Q: What is the target, and what does the starting design look like?

A: The target is a protein adenylyltransferase from Actinomycetota, possibly just one domain of it, and the binder is a helical minibinder of 93 residues. All structures and outcomes here are computed, and none has been checked by experiment.

Target: MTTAIGAATVAAWAVAAQRLEGWEPDDEEIAALSSLAGGAISVGDYLAGCRRRYVDDVPRRTPVLARRRPYLIRGTDVLDNNLDISSMQVLARAEHAVVAGRTVRLLTQPVAVRSVGDVHRALFADVYSWAGEPRTIDISKRGTRFAAVHEIAAGMARTDRDVTEALACADGYSPTALGHRLARIYADYNAIHPFREGNGRAGTMLLQLIAMRGGRWLALDRLTGGEWLAASRASIAGTTVVGPDAEPLRALLEPLIVG

Starting design: MSELEKLLSFDPEELAKDPEGLALLREWEPSFDSHVEEMKDLAKEAEEFVGPLNEELYAEFVYELRGVSQDAGIDEEIAEVIIQKAVKEIRGE

Co-folded model of the target and the binder:
């Protein structure tokens, strides 16, 4: 039961989850999330506000290559989206705000979670038509290559099995055991990196939902983006034949467990 | 150098300034040189599609090269180095 977790804590968590990915919300953005978390406005009203606030401020580009792109707006390096935004800067701000609102919704309402795809879809469907779907291209970030496309289905199936087991055992974990379990799940999941975008946010939401099933809370607002990024990189860099090294993540996650 | 030390020192733009740095970039992206050549070929395709690339169309071409690199799974920072190298070669610099 999360009735001891107030609206301010929910809003702070939603902000923190996006801040790990570089969001720097202004006072108005924070106030809107707080109003949503406190029940003063509906998620529909919140999202309508986002659509009014985040509008494209540049002309649409004309392609100079005839080639079709799987994820990008033609002629650009910007992700195609349901918000009609073709500016990378505007899209980034809009995406964070929309996903923050969906994060508040997931934290304040009971949710049956059966897969990491379901979590990603719940967070990102307002923004991307491919929300919840595994990516069809390879991706890398700062020298880290994530799972090859053909490995994703098996990796997601493993993540979903581990999540199912963790949810079933959630009432029985000590904080130490929960910390180890969450770190293992995130380490394995993040090495797969199964979505075109939003992997971090889907992963941290998944961990929070598991913790909440067991009556716990991850105080993600105590974590900096720099710490989380460094631990995530160290986890993959420490990969052995048995998988990524979960210890850098465990060391950060265990102290965050409250309740 | 450990995998972690490589990640923490990761600065492709700085590495590209000397031959030893370029060797490290090629380790991180084994297709580095073939991507450069592909982007040079794409300039020819762009000119077939829209005509000679003036400065305005050239800026649009660079944006599309970033998209091409994303579709190929190239790290964003390495991709910028590849694009800069291809641009210099296309322009005869």
């Amino acid at each position: 039961m999360t009735t001891a977790i107030g609206a301010a804590t929910v809003a702070a968590w939603a902000v923190a989850a996006q801040r790990l990915e570089g969001w720097e919300p202004d006072d108005e953005e924070i106030a809107a999330l707080s109003s949503l978390a406190g029940g003063a406005i509906s998620v529909g009203d919140y999202l309508a506000g986002c659509r009014r606030r985040y509008v494209d401020d540049v002309p649409r580009r004309t392609p100079v290559l005839a080639r079709r792109r799987p994820y990008l707006i033609r002629g650009t390096d910007v992700l195609d989206n349901n918000l009609d935004i073709s500016s990378m800067q505007v899209l980034a701000r809009a995406e964070h705000a929309v996903v923050a609102g969906r994060t508040v919704r997931l934290l304040t309402q009971p949710v049956a979670v059966r897969s990491v795809g379901d979590v990603h879809r719940a967070l990102f469907a307002d923004v991307y038509s491919w929300a919840g779907e595994p990516r069809t291209i390879d991706i890398s970030k700062r020298g880290t290559r994530f799972a090859a496309v053909h490995e994703i289905a098996a990796g997601m199936a493993r993540t979903d099995r581990d999540v199912t087991e963790a949810l079933a055992c959630a009432d029985g974990y000590s904080p130490t055991a929960l910390g180890h379990r969450l770190a293992r799940i995130y380490a394995d999941y993040n090495a797969i990196h199964p979505f075109r975008e939003g992997n971090g946010r889907a992963g941290t939401m998944l961990l929070q939902l598991i913790a909440m099933r067991g009556g716990r809370w991850l105080a993600l607002d105590r974590l900096t983006g720099g710490e989380w990024l460094a631990a995530s990189r160290a986890s993959i860099a420490g990969t052995t034949v048995v998988g990524p090294d979960a210890e850098p993540l465990r060391a950060l996650l265990e102290p965050l467990i409250v309740g | 150098m450990s995998e972690l030390e490589k990640l923490l020192s990761f600065d492709p733009e700085e590495l590209a300034k000397d031959p030893e740095g370029l060797a490290l970039l090629r380790e991180w992206e084994p297709s580095f040189d073939s991507h450069v050549e592909e982007m040079k070929d794409l300039a020819k395709e762009a000119e077939e599609f829209v005509g000679p690339l003036n400065e305005e169309l050239y800026a649009e071409f660079v944006y599309e090269l970033r998209g091409v690199s994303q579709d190929a799974g190239i790290d964003e920072e390495i991709a910028e180095v590849i694009i800069q190298k291809a641009v210099k070669e296309i322009r005869g610099e």

Q: How does the binder sit?

A: Helices 3 and 4 lie against an arginine-rich target loop. The binder's Leu42, Phe49, Val50 and Phe61 cover the target's Val64 to Ala66, while its Glu64 hydrogen-bonds to the backbone there. The binder's Glu45, Glu60 and Asp71 pair with target Arg67, Arg61 and Arg69, respectively, and its Asp75 reaches a second target loop around Arg142. This design is the first template, the running best to which each round's mutations are applied.

Q: What does R26K+F49Y+E60N do?

A: It is predicted to be neutral, so the template stays. The binder's Tyr49 keeps the ring against the target's Val64 to Ala66 and adds a hydrogen bond to target Arg74. Asn60 trades the salt bridge with target Arg61 for a hydrogen bond to the target's Thr62 backbone. Position 26 has no lasting contact either way, and binder Phe10 leaves the second loop, so gains and losses may cancel.

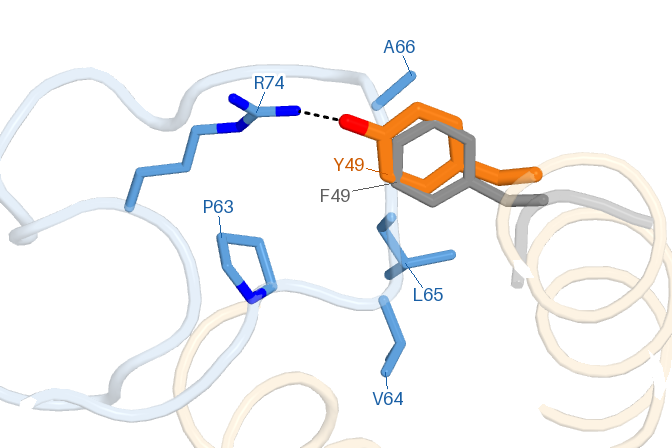
F49Y beside target Val64, Leu65, Ala66 and Arg74, with the old side chain gray, the new one orange and target residues blue. The close-ups each come from a single predicted structure, whose polar contacts are dashed; the text follows the consensus of the predictions, so the two can differ.

Q: And E60G+E64M+E77I?

A: Predicted affinity decreases sharply, and no reliable binding arrangement emerges. The binder gives up the acids that pair with target Arg61 and Arg142. Methionine at 64 also cannot reproduce glutamate's hydrogen bonds to the backbone of target Val64 and Leu65. Any of these could contribute.

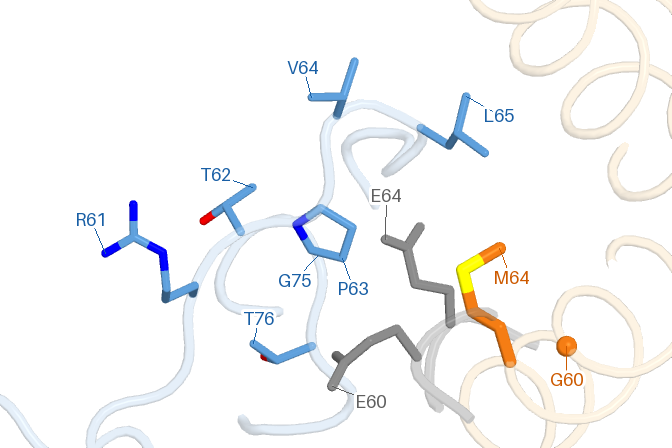
E64M and E60G near target Arg61, Thr62, Val64 and Leu65.

Q: What about L15F+E29V+E60N?

A: This design is predicted to bind better and becomes the template. Binder Asn60 again bonds to the target's Thr62 backbone, Phe15 just grazes target Arg142, and Val29 gives up a salt bridge to target Arg145. Other binder acids step in: Glu27 pairs with Arg145, Glu3 with Arg61 and Glu20 with Arg233. E60N also appears in the neutral first round, so it cannot simply take the credit.

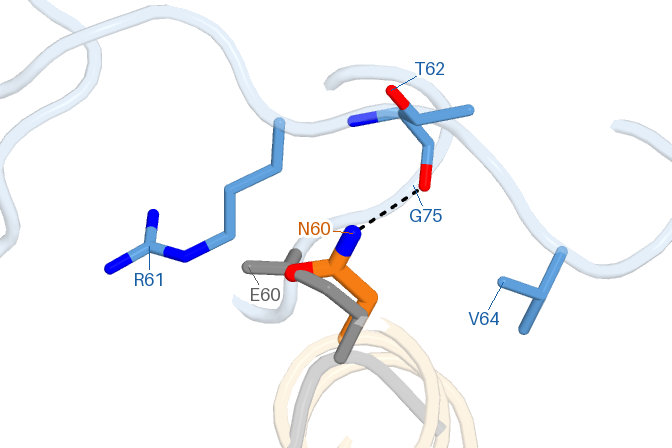
E60N with target Arg61, Thr62 and Val64.

Q: How does E27N+E45K+E64D fare?

A: It brings a large predicted loss, and the model cannot place the binder with confidence. Asn27 removes the charge facing target Arg145, and Lys45 puts a positive charge where glutamate pairs with target Arg67. Asp64 stays acidic but is one carbon shorter, perhaps too short to reach the target backbone.

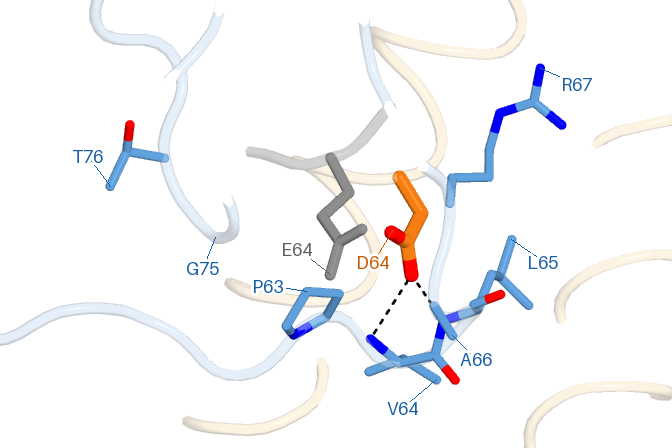
E64D beside target Val64, Leu65 and Gly75.

Q: What happens with E27R+E64Y+E77R?

A: The binder is predicted to bind far more weakly, with no dependable docking. Its new arginines replace acids near target Arg145 and Arg142, inviting repulsion. Tyrosine at 64 is bulky and lacks the carboxylate, a group well suited to accepting hydrogen bonds from backbone amides.

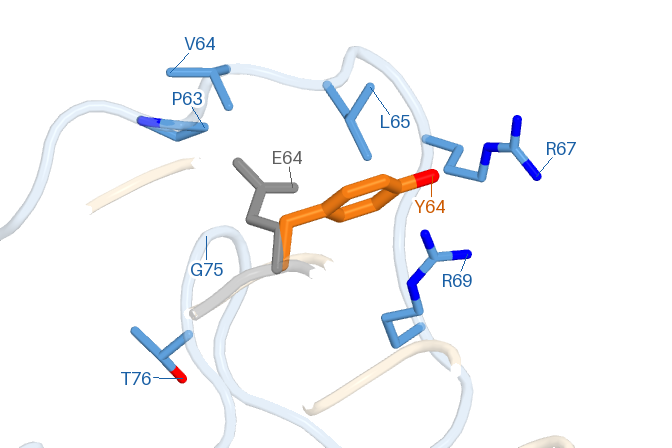
E64Y, laid onto the earlier design's pose, near target Val64, Leu65 and Gly75.

Q: And F15Y+F49I+D71N?

A: These are predicted to be strongly deleterious. Binder Ile49 still touches target Leu65 and Ala66 but no longer Val64. Asn71 hydrogen-bonds to the target's Pro70 backbone and meets its Ile137, yet forfeits the salt bridge to its Arg69. Tyr15 has no stable contact, and salt bridges to target Arg145, Arg233 and Asp77 also go. The new contacts apparently cannot make up for these losses.

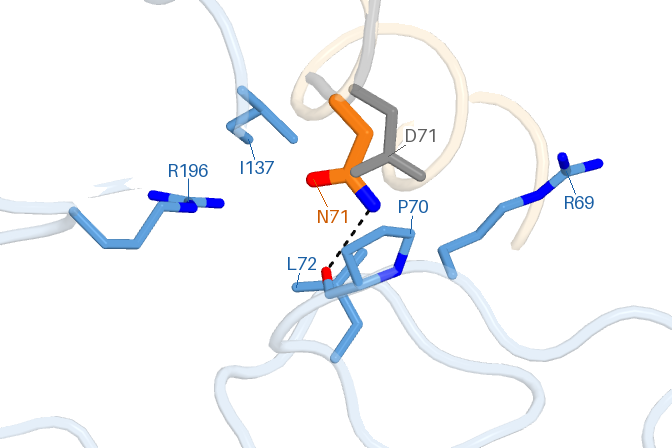
D71N with target Arg69, Pro70 and Ile137.

Q: What comes of D18H+F61W+Y63L+G73Q?

A: Predicted affinity falls steeply, leaving no trustworthy model of the complex. In the template, binder Asp18 pairs with target Arg142, and binder Tyr63 hydrogen-bonds to target Arg61, which leucine's side chain cannot do. Tryptophan may crowd the place where binder Phe61 meets target Val64, and glutamine may strain the binder's loop at Gly73. The effects cannot be separated.

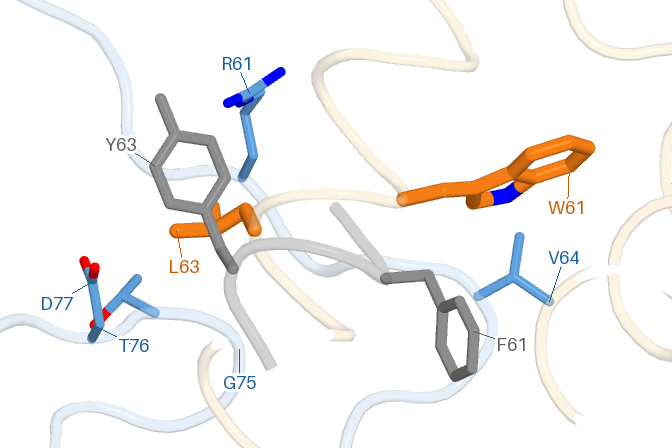
Y63L and F61W near target Arg61, Val64 and Asp77.

Q: How about V68M+Q70E+D71E?

A: The design is predicted to bind much worse, and its placement is uncertain. Binder Gln70 rests on target Leu72 and hydrogen-bonds to target Arg196. Glutamate might suit that arginine, but it also brings negative charge near target Asp77. Glu71 and Met68 both put longer side chains by target Arg69, so crowding is another possibility.

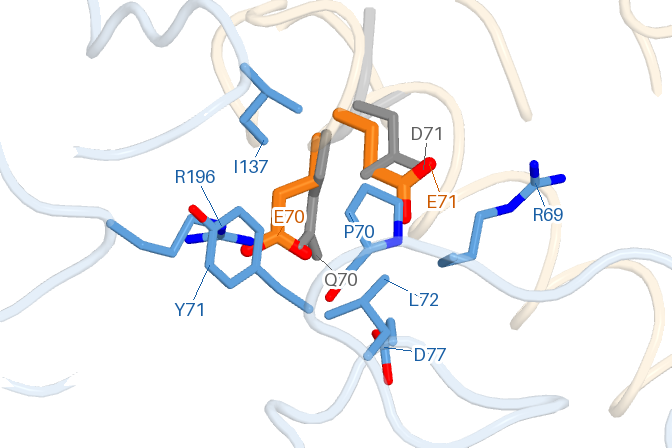
D71E and Q70E, laid onto the earlier design's pose, with target Arg69, Leu72, Asp77 and Arg196.

Q: What does F49K+Y63F+E64Q+D71E give?

A: A large predicted loss, without a credible bound structure. Binder Lys49 replaces a ring on the target's hydrophobic patch with a positive charge. The rest look conservative, but Phe63 lacks the hydroxyl for target Arg61, Gln64 loses the charge facing the target backbone, and Glu71 changes the reach toward target Arg69.

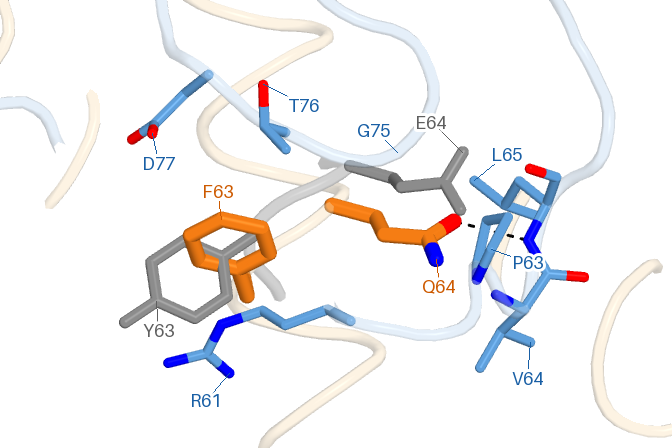
E64Q and Y63F beside target Arg61, Val64 and Leu65.

Q: And E3L+Y63E+D71Y?

A: Predicted affinity decreases greatly, and again the binder finds no convincing position. Leu3 and Tyr71 remove the acids paired with target Arg61 and Arg69. Glu63 could in principle pair with Arg61, but it sacrifices the ring that lies against that residue.

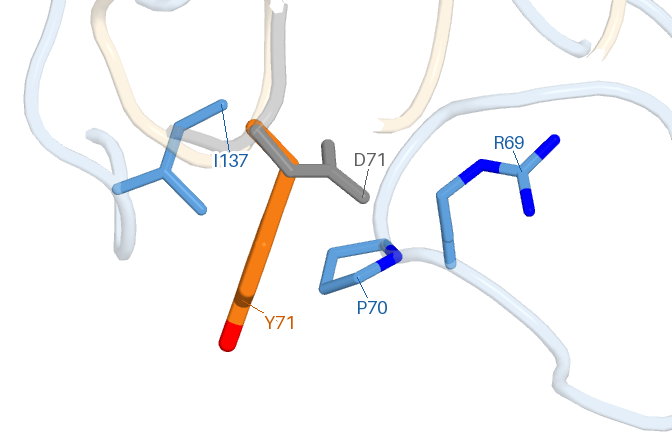
D71Y near target Arg69, Pro70 and Ile137.

Q: What is the effect of E45D+V50A+G67R?

A: The combination is predicted to be deleterious. Binder Arg67 forms a salt bridge with target Asp77 but presses against the like-charged target Arg69. The shorter Asp45 loses the bridge to the target's Arg67, while Ala50 still touches target Val64. The binder shifts and drops its bridges to target Arg61, Arg145 and Arg233, possibly because glycine's spot leaves little room for a long side chain.

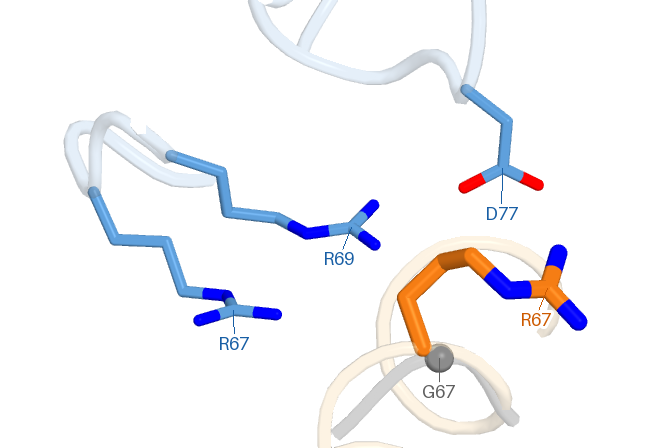
G67R, with the old binder laid onto the new pose, among target Arg67, Arg69 and Asp77.

Q: What about L24I+F49Y+Y58F+A59V?

A: Predicted affinity increases, and this becomes the template. Binder Tyr49 keeps the hydrophobic contacts and bonds to target Arg74, while Ile24 touches target Gly143 as well as Arg142. Val59 brushes target Arg61, which binder Asn60 now hydrogen-bonds to, and Phe58 makes no lasting contact. Tyr49 forms the same bond in the neutral first round, so the gain belongs to the set.

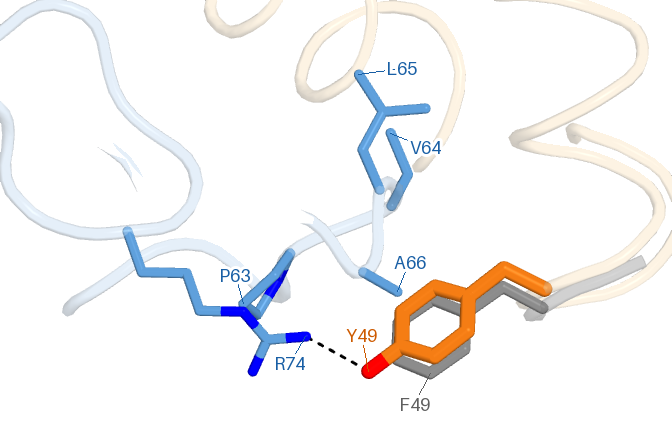
F49Y with target Val64, Leu65, Ala66 and Arg74.

Q: And E14A+H35R+I78V?

A: This variant is predicted to bind more tightly and is carried forward as the template. None of these binder positions holds a contact with the target before or after. Binder Tyr63 newly leans on target Asp77, but the contacts do not really explain the result.

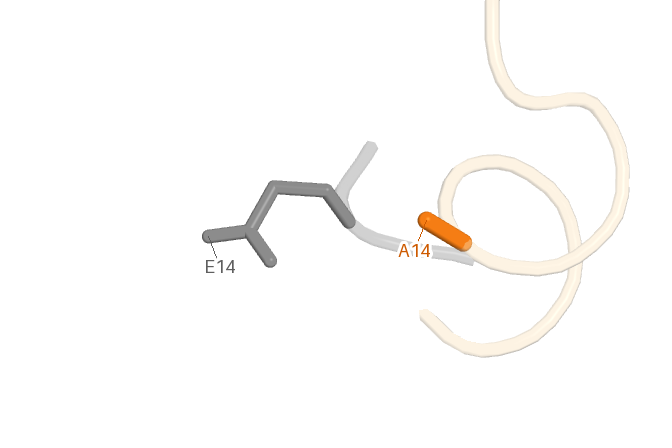
E14A, with no target residue close enough to draw.

Q: How does Y49K+N60D+D71S turn out?

A: It is predicted to bind worse. Binder Lys49 abandons the hydrophobic patch and target Arg74, and Ser71 lets go of target Arg69 and Pro70. Asp60 does gain a salt bridge to target Arg61 and hydrogen bonds to the backbone of target Val64 to Ala66. That suggests this stretch welcomes a carboxylate, though not enough to offset the losses.

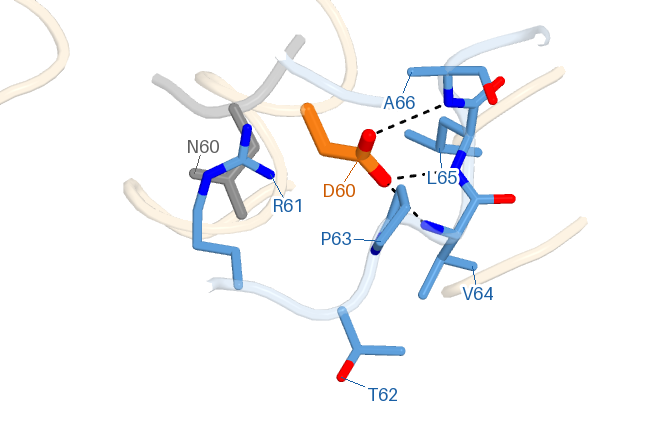
N60D beside target Arg61, Val64, Leu65 and Ala66.

Q: What does L42Y+E45M+Y63D+G67M do?

A: It gives a large predicted loss. Binder Tyr42 still meets target Leu65, but Met45 loses both that residue and the bridge to target Arg67. Asp63 pairs with target Arg61, and Met67 lodges against target Arg69, Gly75 and Thr76. As with arginine at binder position 67, the binder moves and distant salt bridges break, again suggesting limited room.

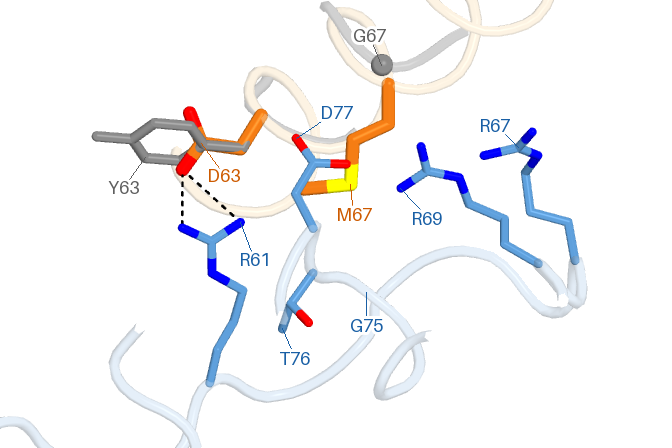
G67M and Y63D, with the old binder laid onto the new pose, near target Arg61, Arg69, Gly75 and Thr76.

Q: Which design is best overall?

A: The one combining L15F+E29V+E60N, L24I+F49Y+Y58F+A59V and E14A+H35R+I78V. It is predicted to bind far better than the start, and its interface is modelled with confidence.

Final design: MSELEKLLSFDPEAFAKDPEGLAILREWVPSFDSRVEEMKDLAKEAEEYVGPLNEELFVNFVYELRGVSQDAGIDEEVAEVIIQKAVKEIRGE

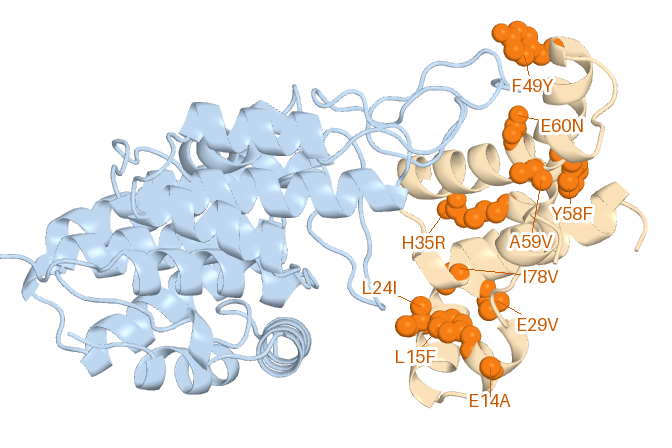
The whole final complex, with the target pale blue, the binder pale orange and side chains that differ from the start as orange spheres.

Q: So what does this target want from a binder?

A: The predictions favor a hydrophobic cover over the target's Val64 to Ala66, supplied by binder Leu42, Val50, Phe61 and an aromatic ring at 49, where tyrosine also reaches target Arg74. Beside it they favor binder Glu64 on the target backbone: every design that replaces it loses a reliable fit.

Around that core, they favor acids facing the target's arginines: binder Asp71 for Arg69, Glu45 for Arg67, Glu3 for Arg61 and Glu20 for Arg233. Binder Asn60, Tyr63 and Gln70 add hydrogen bonds, and Asp75 holds the second loop's backbone.

They disfavor positive charges facing those arginines, bulk at binder Gly67, loss of the ring at 49 or 63, and even conservative swaps at Glu64 or Asp71. Because the mutations always come in groups, these preferences are inferred from recurring patterns rather than from single changes.